Design review of a minibinder against a Kordiimonas NUDIX hydrolase

Target, a Kordiimonas NUDIX hydrolase or possibly one domain of it: MSDPKLTKRTELYAHTYLRVVEDRYDHEEEELRYLVKEDPDFSVVGAVTEGGKVLMLRQFRPGPGRFCFDMPAGMIDPGDTALETAHKELLEETGYVAAEMTLVAETYVSAYSTARKHIFLARGCTPIQAPEEEENVVAEPVLMDVEDFIALVRAEPIIDLDCALILADSLGHKLF

Starting binder, 79 residues: MEEIKKLVREYIKLAAEFLKKAKNEEQRESIVDKLIKFLETAKGAKKVEGNPEEVETAIVALKVVKRLLPKRKNKLLKQ

Predicted complex (target, then binder):
């Protein structure tokens, strides 16, 4: 069974961080139509410090409408690689530099988004500066012992659960 | 192989200590440039074969640090 072929993409809405298109496909003499979020790919980082703690964020997320625990992450700018973005977002959001940064998975974010998520594990993370402040971002880094991180993952909905589960597995904890 | 991993980790830890103690952005940039040059030299010296990926990721990390240092604070000298 071959993939439907994209025949037309029409922009319906465009703003700095939100772009919605209508995509038309031909499939076996039928026309399919979808609303699609046209998102850039992004990198997300499961980080462990040189001291063995898990490095996360506590960040207000407007979708959930509450503070959530999540992982350092950011959109990949044109011309940047997923690896460069992983290092950049870790540094900007937490002030840490990683000694090791390994791509461990790629996944789709949503069936109706173009974005792929590039999941990295970072080790030997060491602080070199304060996190950067950014307009419309309310966030702070949080260091957790591994046991507290595992308890968090079991107890609460978190952003980027896939990254959190991969990190937990890498630390010897298979949660599900 | 494991020796190069230890070297890279120790250099990142040392870099972090120097960067925290740097008095201005010119000193921070100088520290970062020297560390990048050292790692690029070590990468090319064949003493680190078997682990070029680990050295490369540290180089990328430091280049990202360098990219962000002067851009946020303007190119004008700070007092």
């Amino acid at each position: 069974m071959s993939d439907p072929k994209l025949t037309k993409r029409t922009e319906l809405y465009a703003h700095t961080y939100l772009r919605v298109v209508e995509d038309r496909y031909d499939h076996e003499e039928e026309e399919l139509r979808y609303l699609v979020k046209e998102d850039p790919d992004f990198s997300v980082v499961g980080a462990v410090t040189e001291g063995g703690k898990v490095l996360m964020l506590r960040q207000f997320r407007p979708g959930p409408g509450r503070f959530c625990f999540d992982m350092p992450a950011g959109m990949i700018d044109p011309g940047d690689t997923a690896l460069e973005t992983a290092h950049k977002e870790l540094l900007e959001e937490t002030g840490y530099v990683a000694a090791e940064m390994t791509l461990v998975a790629e996944t789709y974010v949503s069936a109706y988004s173009t974005a792929r998520k590039h999941i990295f594990l970072a080790r030997g993370c060491t602080p070199i500066q304060a996190p950067e402040e950014e307009e419309n971002v309310v966030a702070e880094p949080v260091l957790m012992d591994v046991e507290d991180f595992i308890a968090l993952v079991r107890a609460e909905p978190i952003i980027d659960l896939d990254c959190a589960l991969i990190l937990a597995d890498s630390l010897g904890h298979k949660l599900f | 192989m494991e020796e190069i991993k230890k070297l890279v980790r120790e250099y990142i830890k040392l870099a972090a200590e120097f960067l925290k103690k740097a008095k201005n952005e010119e000193q921070r940039e100088s520290i970062v440039d020297k560390l990048i040059k050292f790692l690029e030299t070590a990468k090319g010296a064949k003493k680190v074969e078997g682990n070029p990926e680990e050295v490369e990721t540290a180089i990328v990390a430091l280049k990202v640090v360098k990219r962000l240092l002067p851009k946020r604070k303007n190119k004008l000298l700070k007092q």

The target site spans a helix running through Leu83, His87 and Glu92, strand residues Val97 to Met101 and Arg123, Thr126 and Pro127, and loops carrying Glu50, Asp80, Ile128 and Glu132. All structures and binding outcomes here are computational estimates, and none has been measured.

Each trial mutates the parent, meaning the best binder so far. The first parent has no reliably predicted position on the target.

Trial 1. Lys13→Pro, in the binder's first helix, is predicted to impair binding. Neither version docks convincingly, so there are no contacts to compare, though proline lacks the backbone NH that a helix needs.

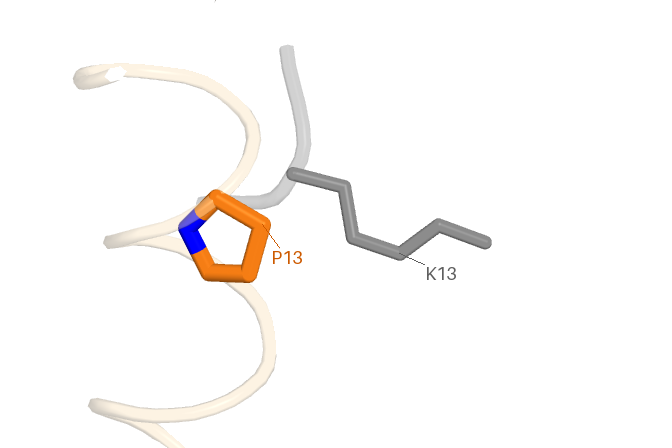
Lys13→Pro with the old binder laid onto the new pose, old side chain gray and new orange; target residues, blue in other close-ups, are too distant to draw. Throughout, dashed lines are the polar contacts of just the one model drawn; the discussion ignores those that don't recur across predictions.

Trial 2. With Lys20→Arg in helix 1 and Arg72→His in helix 4, predicted binding is greatly improved. A defined pose appears, in which Arg20 hydrogen-bonds to the backbone of target Pro127 and lies against Pro127 and Ile128. Arginine's flat, hydrogen-donating tip suits both roles. His72 makes no lasting contact, but neither mutation is tested alone, so the credit cannot be divided. Both enter the parent.

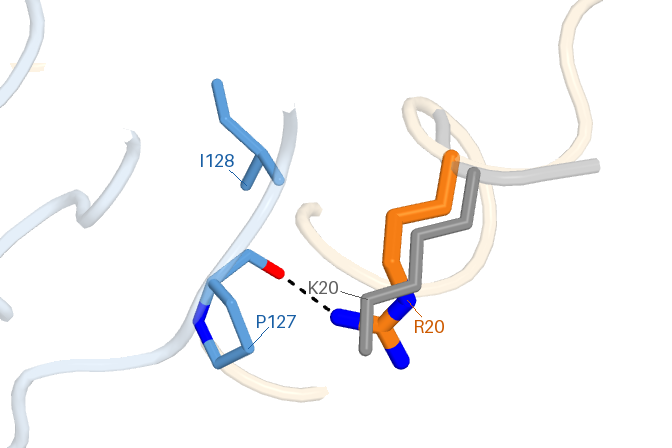
Lys20→Arg beside target Pro127 and Ile128.

Trial 3. Lys13→Pro, on this new parent, makes the modelled interaction much weaker. Lys13 rests against target Glu50, whereas the proline variant has no dependable pose. Distortion of helix 1, which also carries Arg20, is a likely cause.

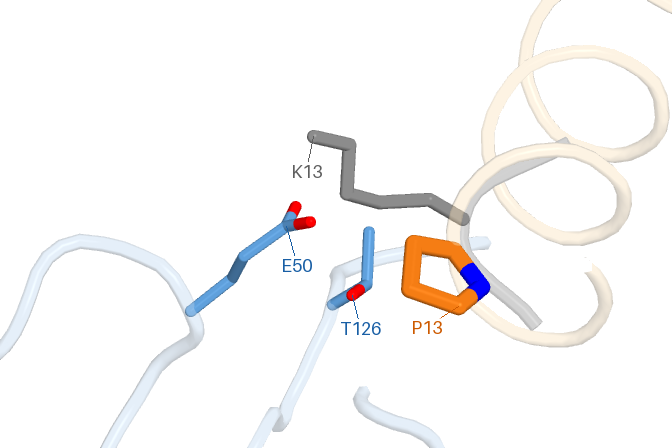
Lys13→Pro near target Glu50 and Thr126.

Trial 4. Ala61→Ser, in helix 3, is expected to give a far weaker binder. The alanine methyl sits against target His87, and with serine the docking becomes uncertain. A hydroxyl may be costly to bury here, and serine also favors helices less.

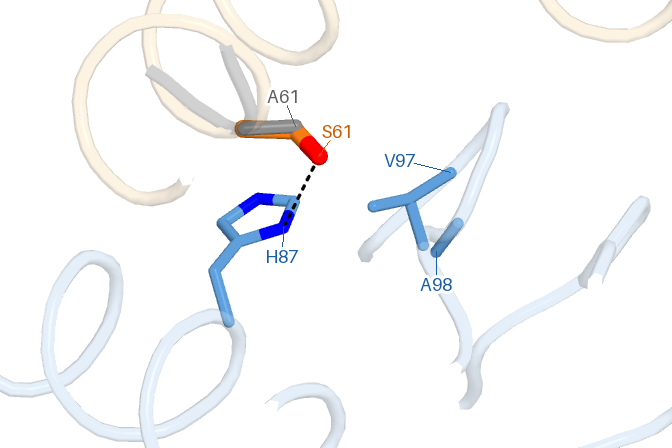
Ala61→Ser with target His87, Val97 and Ala98.

Trial 5. Ala61→Glu and Arg67→Ile, both in helix 3, sharply reduce predicted binding. No reliable pose remains. The pair puts a charge where alanine meets target His87 and removes the arginine that forms a salt bridge with target Asp80. Either could be responsible.

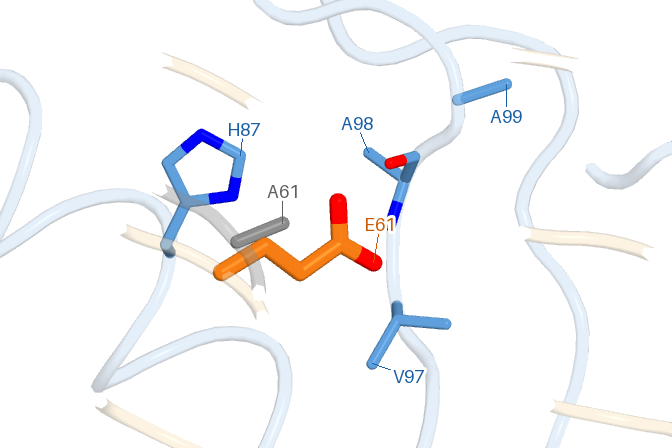
Ala61→Glu near target His87 and Val97 to Ala99.

Trial 6. Thr57→Asn, in helix 3, is predicted to improve binding. Threonine hydrogen-bonds to target His87, while asparagine bonds instead to the backbone of target Met101, plausibly because its amide reaches farther. Binder Arg9 also gains a salt bridge with target Glu50 and no longer crowds the like-charged target Arg123, and binder Arg28 gains a hydrogen bond to the target's Ile128 backbone. The benefit may therefore be spread across the interface. Asn57 is carried forward.

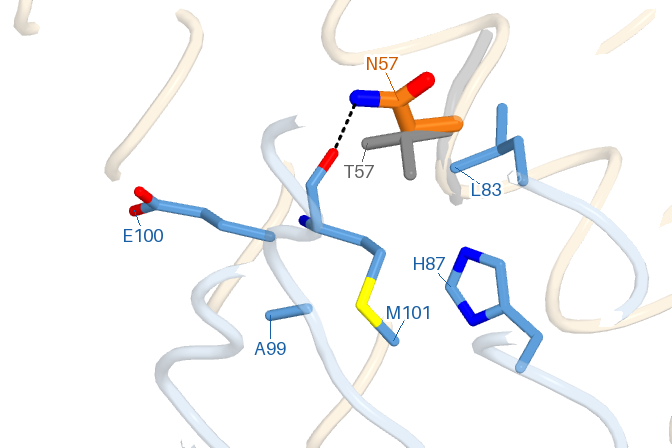
Thr57→Asn among target Leu83, His87 and Ala99 to Met101.

Trial 7. Lys13→His, in helix 1, leaves the modelled interaction much weaker. Histidine keeps lysine's contact with target Glu50, adds a hydrogen bond to it and touches target Thr126, while binder Arg28 loses its bond to target Ile128. These contacts do not readily explain so large a drop. Lysine's positive charge may matter beside the acidic Glu50.

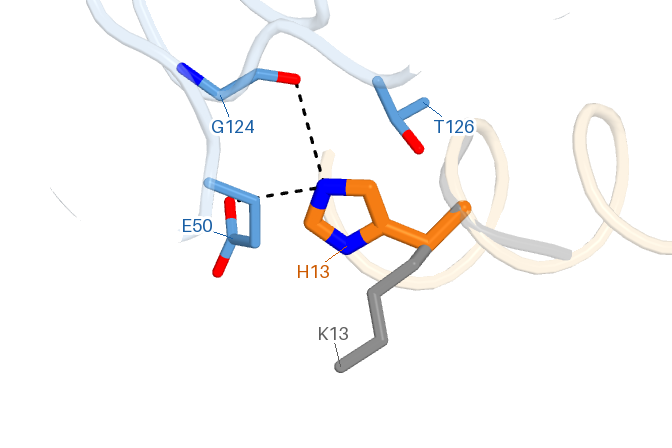
Lys13→His with target Glu50, Gly124 and Thr126.

Trial 8. After Glu53→Asp, in helix 3, predicted binding is reduced. Neither side chain touches the target consistently, so any effect is probably indirect. Binder Glu10 now lies near target Glu50, a potentially repulsive pairing, and aspartate is a poorer helix former than glutamate.

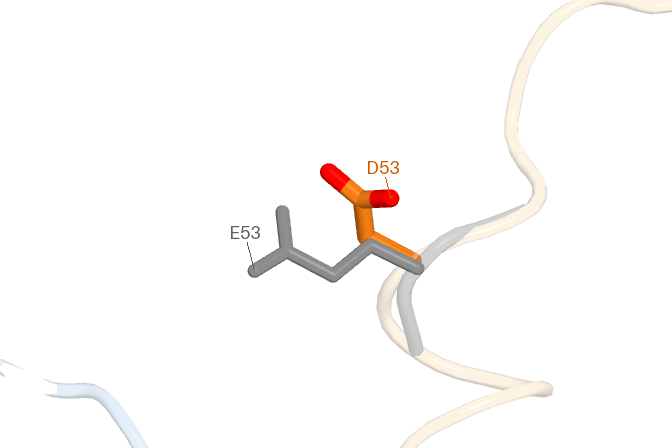
Glu53→Asp, with no target residue near enough to draw.

Trial 9. Val8→Asn with Arg20→Asn, both in helix 1, is expected to yield a weaker binder. Position 8 only grazes target Ala99 in either form. Asn20 retains the hydrogen bond to the target's Pro127 backbone but loses arginine's packing against Pro127 and Ile128. This suggests that side-chain length matters at 20, although Asn8 could also unsettle the helix.

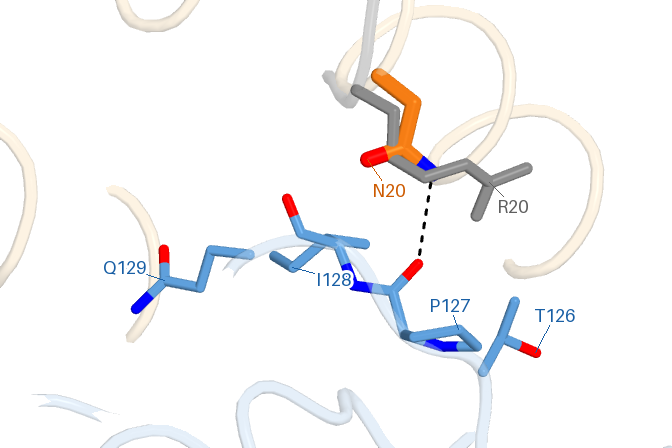
Arg20→Asn alongside target Thr126 to Gln129.

Trial 10. Ala61→Gln in helix 3 and Lys78→Arg in the terminal loop are together predicted to impair binding. Where alanine simply touches target His87, glutamine hydrogen-bonds to His87 and the Ala98 backbone and packs against His87, Val97 and Ala98. Arg78 forms a salt bridge with target Glu89, where lysine has no lasting partner. In helix 3, Val64 gains contact with target Glu84 and Val60 loses target His87. A larger residue evidently fits at 61, but the added contacts may not repay the burial of a polar group or the altered packing.

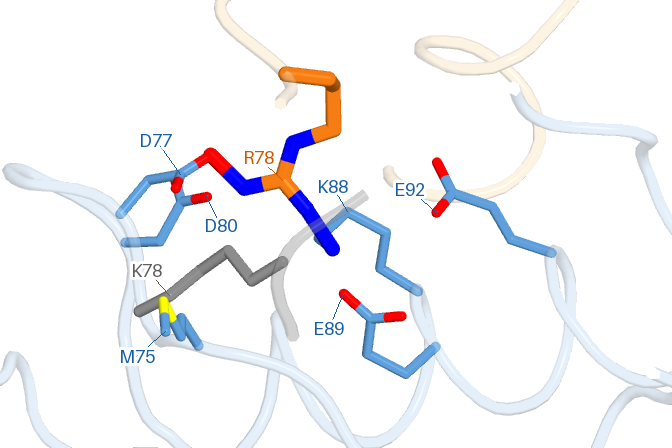
Lys78→Arg, with the old binder laid onto the new pose, near target residues including Asp80, Lys88, Glu89 and Glu92.

Trial 11. Lys5→Val in helix 1 and Leu68→Pro in helix 3 make the modelled interaction far weaker. Position 5 only brushes target Glu100 either way. Leu68 nestles against target Lys88, Leu91 and Glu92, and proline gives up that packing. The binder shifts: its Leu76 meets target Tyr17, its Arg28 loses the bond to target Ile128, and its Lys73 loses a salt bridge with target Glu132. Proline is the likelier cause, though it is not isolated.

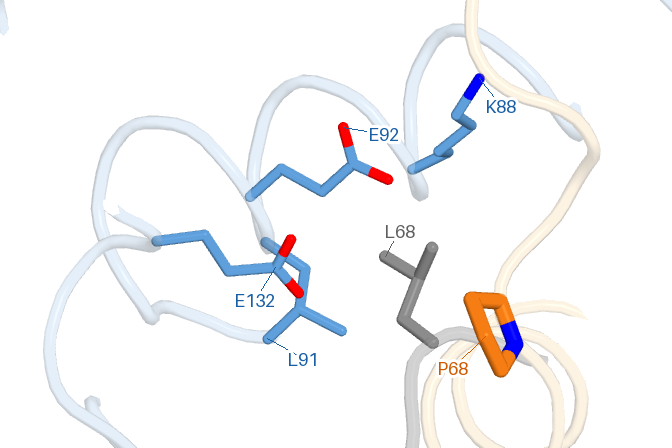
Leu68→Pro facing target Lys88, Leu91, Glu92 and Glu132.

Trial 12. Leu19→Asn, in helix 1, is expected to produce a much weaker binder. Leucine makes a nonpolar contact with target Ile128, and with asparagine no trustworthy pose is found. A short polar amide is probably a poor partner for that hydrocarbon side chain.

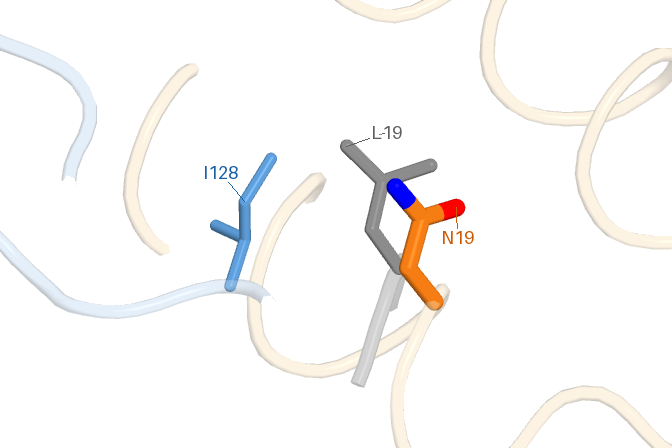
Leu19→Asn next to target Ile128.

Trial 13. With Ala61→Met and Val64→Pro, both in helix 3, predicted binding falls steeply. In the parent, both residues contact target His87, and Val64 also meets target Lys88, but the variant cannot be placed reliably. A mid-helix proline could account for this, so methionine's own effect remains unknown.

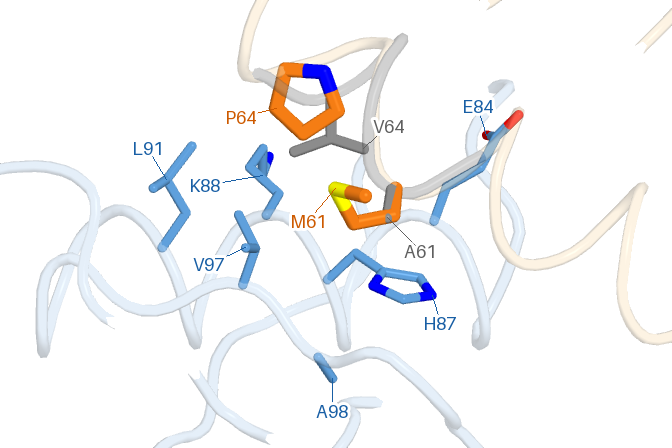
Val64→Pro and Ala61→Met near target residues including Glu84, His87, Lys88 and Leu91.

Trial 14. Arg9→His in helix 1 and Leu76→Glu in the terminal loop are predicted to improve binding. Arg9 forms salt bridges with target Glu50 and Glu100 and touches Ala99. His9 hydrogen-bonds to the same glutamates and packs against target Ala99, Glu100 and Arg123, where a largely neutral ring may sit more comfortably. Leu76 only skims target Tyr17 and Glu134, while Glu76 approaches the like-charged target Glu92. Binder Arg67 also nears target Lys88, and binder Arg28 loses its bond to target Ile128. His9 is the more plausible source of the gain, but this is untested. Both mutations join the parent.

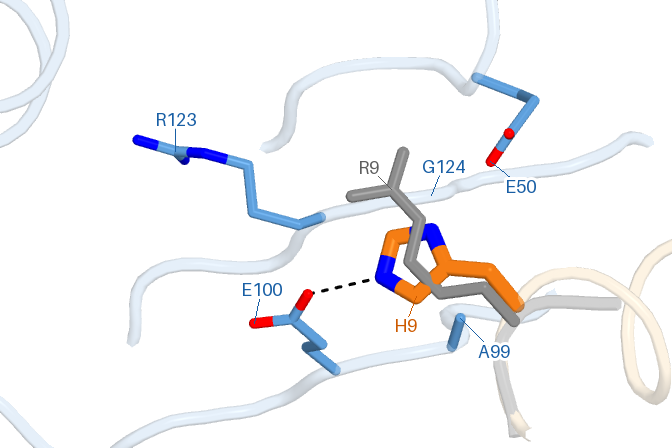
Arg9→His amid target Glu50, Ala99, Glu100, Arg123 and Gly124.

Trial 15. Ile12→Met and Lys13→Pro, neighbors in helix 1, greatly reduce predicted binding. The parent's Ile12 contacts target Ala99 and its Lys13 contacts target Glu50, while the variant has no settled pose. Pro13 alone does the same in trial 3, so little can be concluded about Met12.

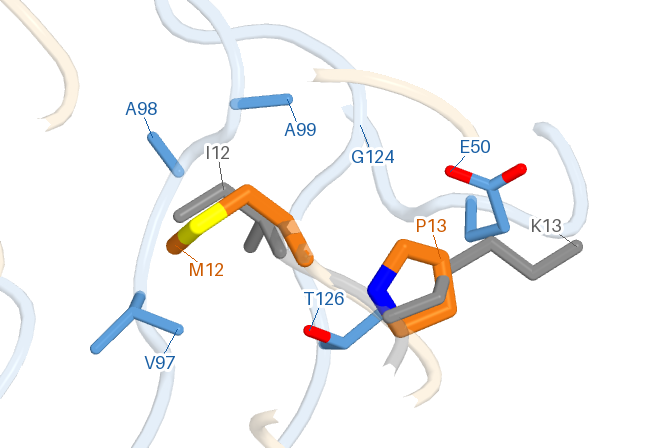
Ile12→Met and Lys13→Pro near target residues including Glu50, Ala99 and Thr126.

Trial 16. Lys13→Pro by itself again makes the modelled interaction much weaker. Lysine's contact with target Glu50 gives way to uncertain docking, consistent with helix 1 needing an unbroken backbone here.

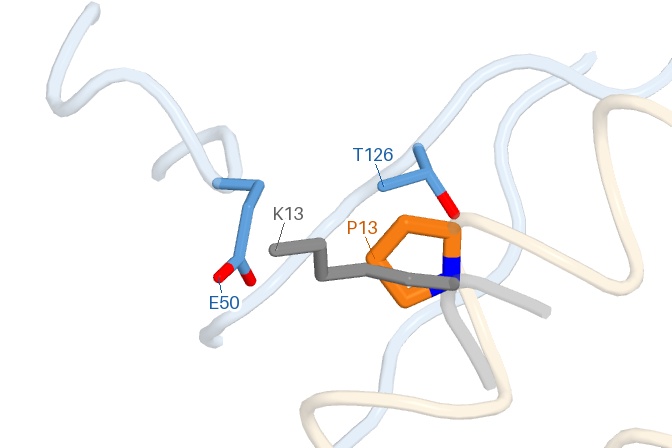
Lys13→Pro with target Glu50 and Thr126.

The best design is that of trial 14, carrying Arg9→His, Lys20→Arg, Thr57→Asn, Arg72→His and Leu76→Glu. It has a confidently modelled interface and is expected to be a far stronger binder than the start.

Final binder: MEEIKKLVHEYIKLAAEFLRKAKNEEQRESIVDKLIKFLETAKGAKKVEGNPEEVENAIVALKVVKRLLPKHKNKELKQ

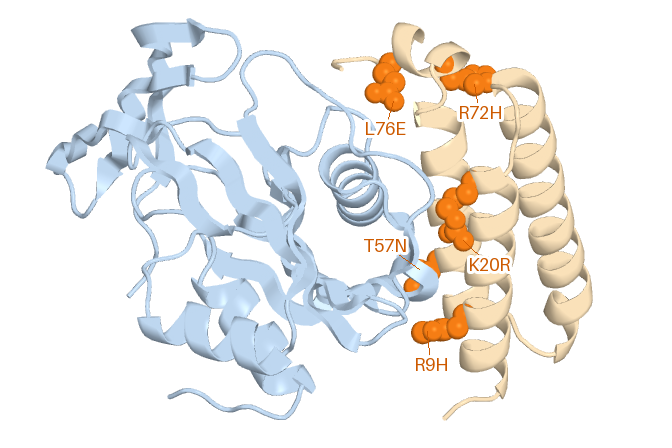
The final complex, target pale blue and binder pale orange, with side chains that differ from the start as orange spheres.

The predictions favor a binder that engages this target mainly through helices 1 and 3. On helix 1, they favor histidine at 9 between target Glu50 and Glu100, lysine at 13 beside Glu50, nonpolar leucine at 19 against Ile128, and a long hydrogen-bond donor, arginine, at 20 for Pro127. Binder Ile12 and Ala16 add packing on target Ala99 and Thr126.

On helix 3, they favor asparagine at 57 for the target's Met101 backbone and alanine at 61 against His87. Nonpolar Val60, Val64, Val65 and Leu68 cover the target helix. Binder Arg67 pairs with target Asp80, and Lys73 in helix 4 with Glu92 and Glu132, although these residues are never mutated singly.

The predictions disfavor proline in either contact helix, polar replacements at 19 and 61, histidine at 13 and aspartate at 53. Extra hydrogen bonds or salt bridges do not by themselves ensure better predicted binding.